The target was an Lrp/AsnC family transcriptional regulator from Pikeienuella.

Target sequence: MSEEISLDIADRAILDLLQRDSGATLDRLSEVAHVSSASAWRRVKALEAAGVITARVALVNPAKVERRLCVFADVSLHDHDDKKRTAFERFIAAADEVMECHSTAGGRDYLLKIRVRDVAAYEAFLMERLLAHPSVASAVSSFSLRELKFTTALPI

Starting minibinder sequence: QHDGSFSSLRIRAPENATDETYERNIKRIKRYIRKFPSDPELSELLEEILKFVKSMLRYVRRRLRSQ

Predicted complex (target, then binder):
């Protein structure tokens, strides 16, 4: 972490409300934080400037936008030279199907979260793009059968 | 209902799998379909995954024939 900011009770109240309702008005923020509207506004701006609030976005239901299927892929690369790793990471950064990519420890190199329309679309992505990538040695696909919990709200 | 079955649907890529691997996956998926007949969305998804695994099995079998 290149920067550190101290969060008081009012900041935490603002964050908790905004992460659940990003459209909350300054009046609502002032109310929950027990500060003036001017103070609430300044606090939000400071939190944004400090990178504590990284984005304010809508959450979209994947089933409603042809992204119903969620697959987790454990990927192994042929070797760990920096050029192949960088090339793979560049490929992932450009792949719109990939929601998350985590470099992991243990027997596998990356864990991907992938969202596509259906299993046929996943098979195409897997065979034609992921396994076709020169750096990739193997993959293991874990199909999500039911999403039992999803939240972006951190306990604050 | 979702405890151990989540791990049983891990499907290896063909380069690191045998036909026995996919045959076991097929058997597990078929058992799972029978276990949850009252959930049509889950059943449809499992049938799609079954087709995917059968596709992988055909791919591996073709590779073996080209020895």

All structures and binding outcomes here were computed predictions, not laboratory measurements.

## Step 1: R12K, E41L, L45A

The binder edits R12K, E41L and L45A together made predicted binding much weaker and were discarded. In the binder's second helix, L45 had rested against target L145, which alanine no longer reached. L41 lost a marginal contact with target R68, and K12 only grazed the target. Lost hydrophobic packing was a plausible cause, though no edit was tested alone.

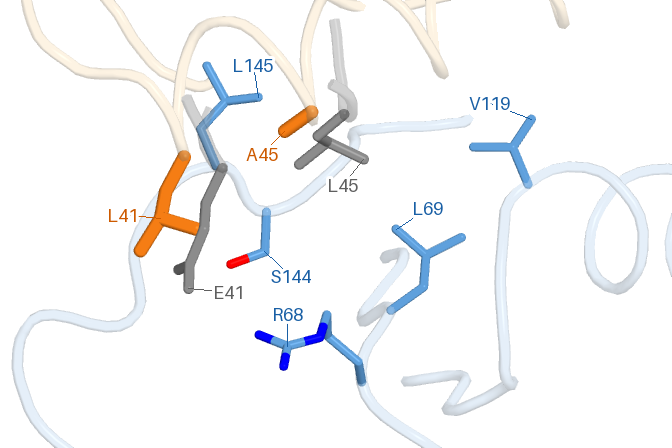
Binder edits L45A and E41L near target R68 and L145, with old side chains gray, new ones orange and target residues blue. Here and below, any dashes link polar atoms that lie close in one sampled model; the text goes by what most predictions agree on, which may be fewer bonds.

## Step 2: E15M

With the loop edit E15M, predicted affinity was much lower. Both side chains merely brushed target L131, so local contacts did not explain the drop. Elsewhere, binder L9, E48 and M56 lost interactions with target L145, V119 and E123, respectively.

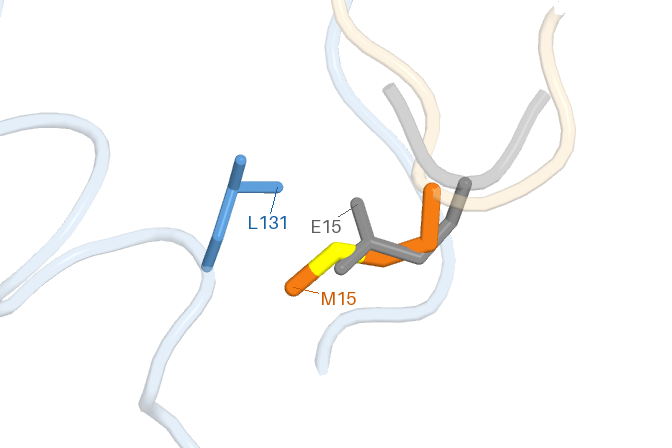
Binder edit E15M beside target L131.

## Step 3: R10D, I49V, F52I

The combination R10D, I49V and F52I scored far below the best design so far, and its placement was uncertain. Binder R10 had formed a salt bridge with target D74, which aspartate would probably repel. Binder I49 and F52 had both covered target F143, and smaller side chains may have left gaps there.

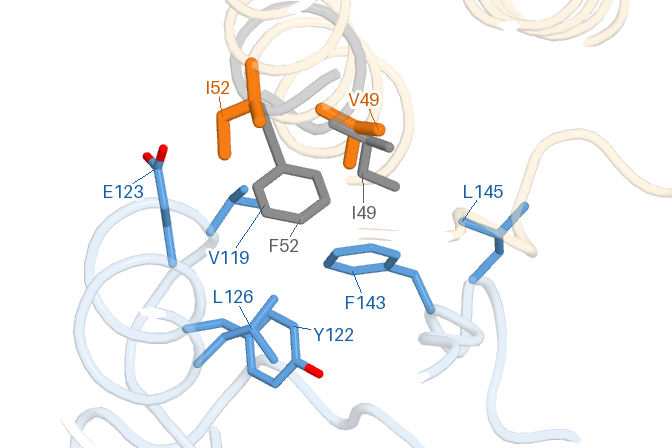
Binder edits F52I and I49V near target V119, L126 and F143.

## Step 4: P14D

The predicted effect of P14D was negative. Proline, just past the binder's strand, had lain against target M127, whereas aspartate met target S138. Binder A13 also lost its packing on target L131. A charged side chain may have suited this largely nonpolar patch poorly.

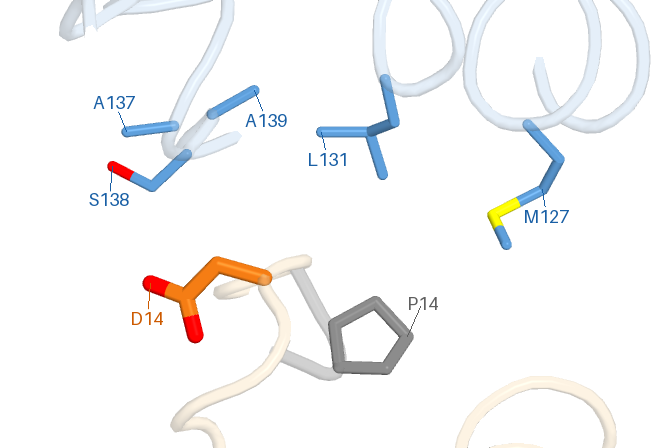
Binder edit P14D near target M127, L131 and S138.

## Step 5: I11Y

I11Y was computed to be strongly unfavorable. This strand position kept its backbone hydrogen bond to target S141, but its side chain left target F143 for L126 and S141. The salt bridge from binder R10 to target D74 also disappeared, suggesting that the bulky ring disturbed the strand's fit.

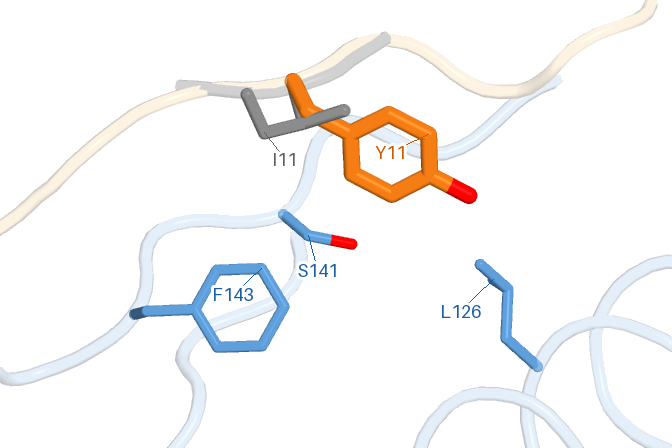
Binder edit I11Y among target L126, S141 and F143.

## Step 6: R10Y

Predicted binding was weaker with R10Y. Arginine had paired with target D74, packed against V140 and hydrogen-bonded to S142. Tyrosine only leaned on target S142, and its neutral ring was probably a poor substitute for a positive charge facing an acid.

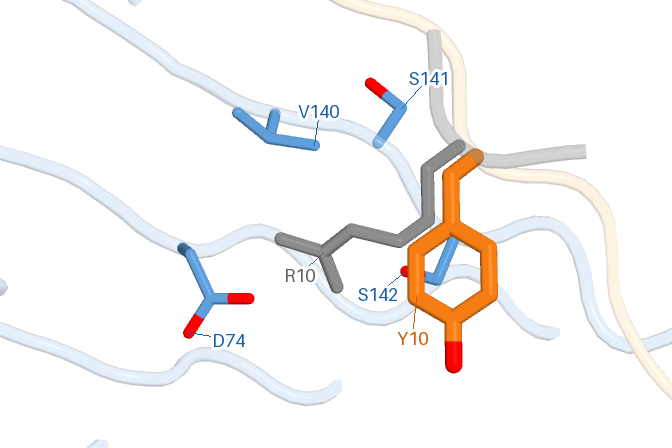
Binder edit R10Y near target D74, V140 and S142.

## Step 7: I11S, A13S, E48K

Together, I11S, A13S and E48K gave much lower predicted affinity and no reliable bound arrangement. The serines put polar groups where the binder's strand had met target F143, L131 and A139. Lysine could not accept the hydrogen bond that binder E48 had made with the backbone of target V119. Any of these changes could have contributed.

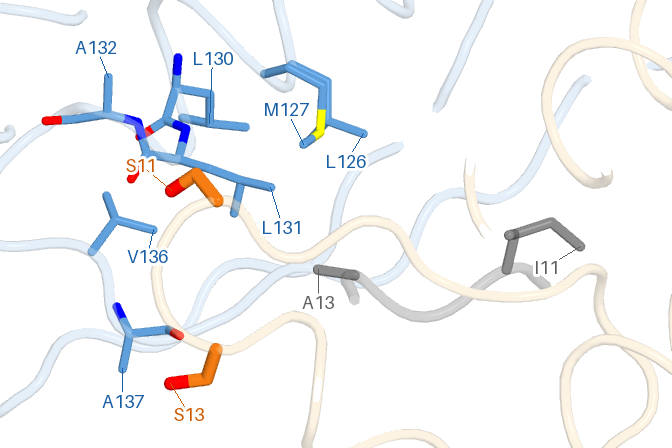
Binder edits I11S and A13S near target L126, M127 and L131, with the variant laid onto the earlier design's pose.

## Step 8: I49L

I49L scored below the best design so far. In the binder's second helix, leucine retained the contact with target F143 and also reached V119. The contacts offered no clear reason for the decline, although the differently branched side chain may have fitted less comfortably.

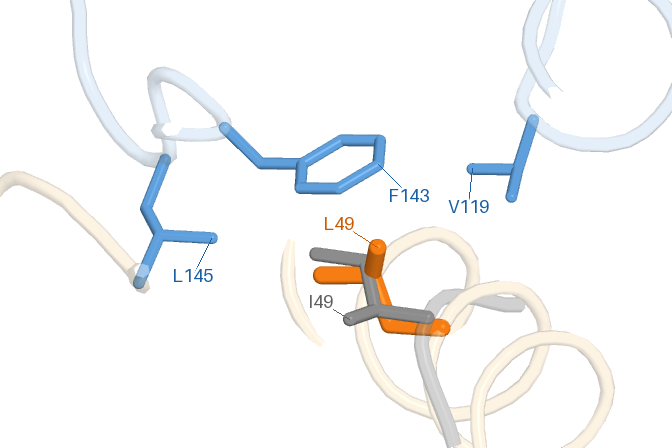
Binder edit I49L beside target V119, F143 and L145.

## Step 9: P14A

P14A had a large negative predicted effect. Alanine gave up proline's contact with target M127 and only skimmed A139. Binder A13 lost its packing on target L131, while binder R12 settled against target V140. Since alanine is neutral, charge alone could not account for this position's sensitivity.

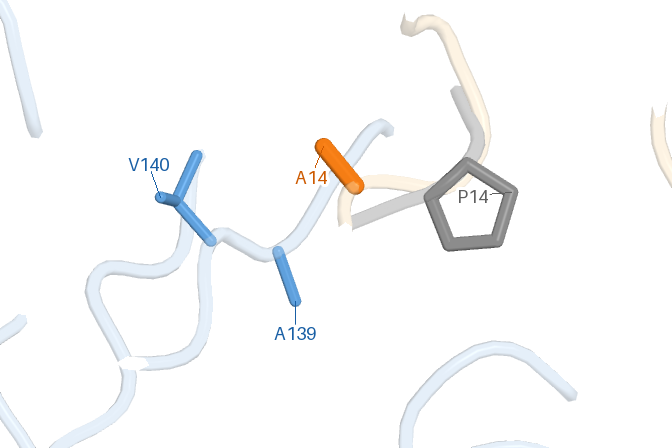
Binder edit P14A near target A139 and V140, with the old binder laid onto the new pose.

## Step 10: N16R, L45E, I49V

Predicted binding was far weaker after N16R, L45E and I49V, and the binder could not be placed with confidence. Its N16 had been peripheral, but L45 and I49 had contacted target L145 and F143. Adding a charge and trimming a side chain on that hydrophobic surface were likely liabilities. The starting sequence remained the best design so far.

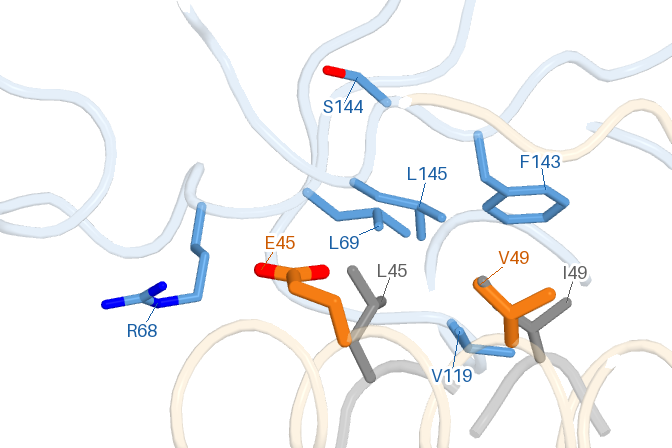
Binder edits L45E and I49V near target V119, F143 and L145.

## Step 11: P14G

P14G gave higher predicted affinity and was carried forward. Like aspartate and alanine, glycine gave up the packing on target M127, and binder A13 again lost its hold on target L131. This time, however, binder E15 gained a hydrogen bond to target H78 and a backbone hydrogen bond to A137, while binder R12 packed against target V140. Glycine's backbone freedom may have let the loop extend the pairing along the target's strand.

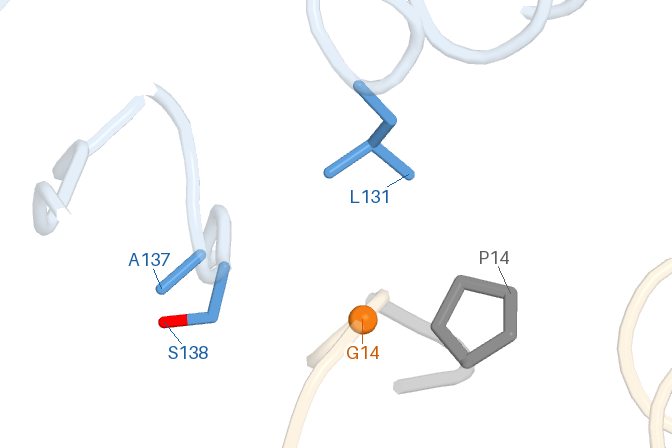
Binder edit P14G near target L131, A137 and S138, with the old binder laid onto the new pose.

## Step 12: F6L, A13G, L45F

Added to the P14G design, F6L, A13G and L45F were computed to be highly unfavorable, leaving the binding mode unresolved. Binder F6 and L45 had both touched target L145, and binder A13 had paired with the backbone of target A139. Reshaped packing or a strand loosened by glycine could have been responsible.

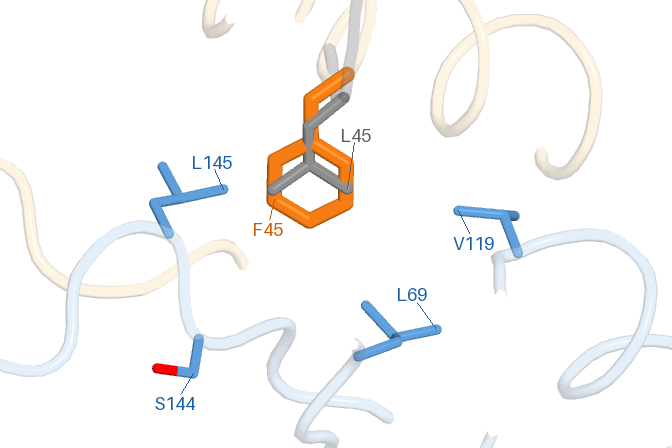
Binder edit L45F near target L69, V119 and L145.

## Step 13: E15V

E15V scored far below the best design so far. Valine lost the hydrogen bonds to target H78 and A137, and a new backbone bond from binder L9 to target F143 evidently did not compensate. Glutamate's polar contacts seemed useful, though methionine had fared badly here even before they formed.

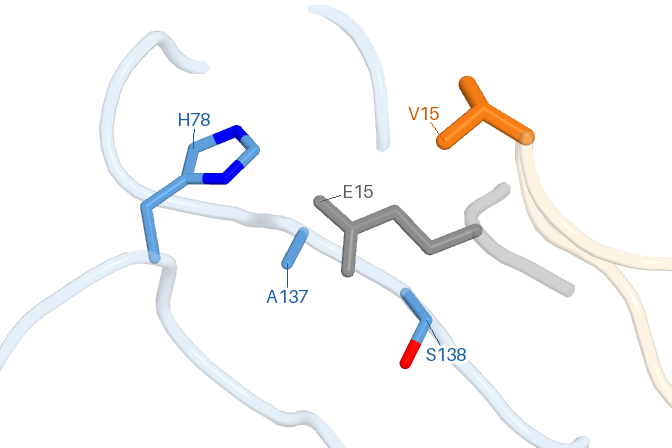
Binder edit E15V near target H78, A137 and S138.

## Step 14: E48W

The predicted effect of E48W was strongly negative, and no trustworthy model of the complex emerged. Glutamate had nestled against target V119 and hydrogen-bonded to its backbone. Tryptophan's side chain lacks an oxygen to accept that bond and may also have been too large.

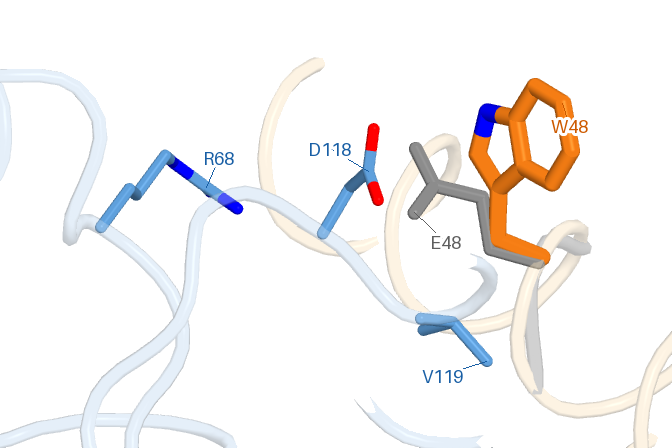
Binder edit E48W near target R68, D118 and V119.

## Step 15: I29T, E48Q, Y59R

Predicted binding was stronger with I29T, E48Q and Y59R, and all three were kept. Binder R59 preserved tyrosine's packing on target M127 and added a salt bridge to target E123. Binder Q48 retained the hydrogen bond to the backbone of target V119 while shedding a negative charge. T29, in the binder's first helix, made no lasting target contact. The salt bridge was a plausible source of the gain, but no edit was isolated.

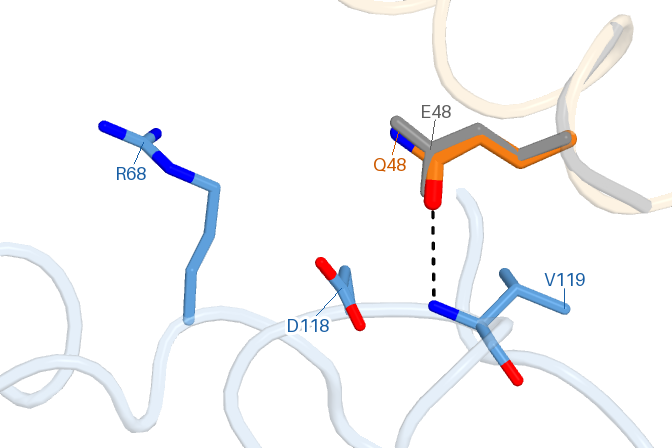
Binder edit E48Q near target R68, D118 and V119.

## Step 16: R10Q

R10Q gave much lower predicted affinity than the best design so far and was discarded. Glutamine still touched target V140 and made a hydrogen bond to S142, but the salt bridge to target D74 was gone. As with tyrosine, the result pointed to the value of a positive charge here.

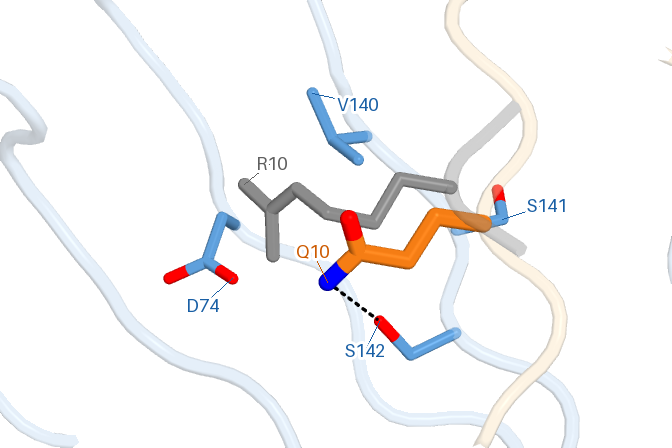
Binder edit R10Q near target D74, V140 and S142.

## The resulting design

The best design overall came from step 15 and carried P14G, I29T, E48Q and Y59R. Its predicted affinity was much higher than that of the starting design, and its interface was modelled with confidence.

Final sequence: QHDGSFSSLRIRAGENATDETYERNIKRTKRYIRKFPSDPELSELLEQILKFVKSMLRRVRRRLRSQ

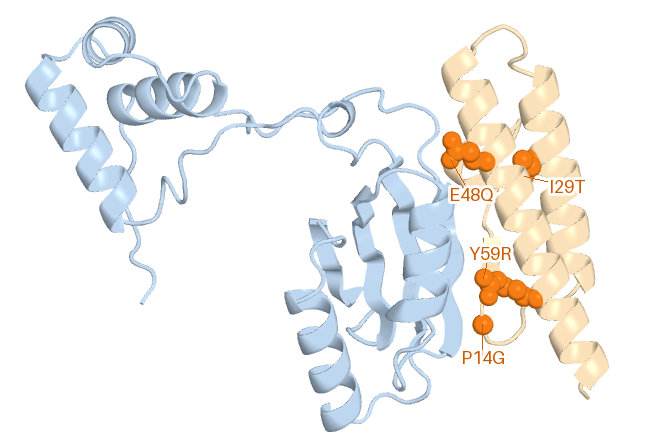
The final complex, with the target pale blue, the binder pale orange and side chains that differ from the start as orange spheres.

The predictions favored a binder that paired its backbone with a target strand, through binder I11, A13 and E15 opposite target S141, A139 and A137. Along this binder segment they preferred arginine at 10 facing target D74, isoleucine at 11 against target F143, glycine at 14, and glutamate at 15 near target H78.

On the binder's helices, the favored design placed Y32, L42, L45 and L46 around target L145, with hydrophobic I49 and F52 over target F143 and M56 against target M127. Polar binder residues completed the interface: Q48 bonded to the backbone of target V119, while S55 and R59 engaged target E123.

The predictions disfavored losing the positive charge at binder position 10, tyrosine at 11, alanine or aspartate at 14, nonpolar residues at 15, tryptophan at 48 and even leucine at 49. Replacing binder A13, L45 or F52 also looked risky, although those edits were tried only in combinations.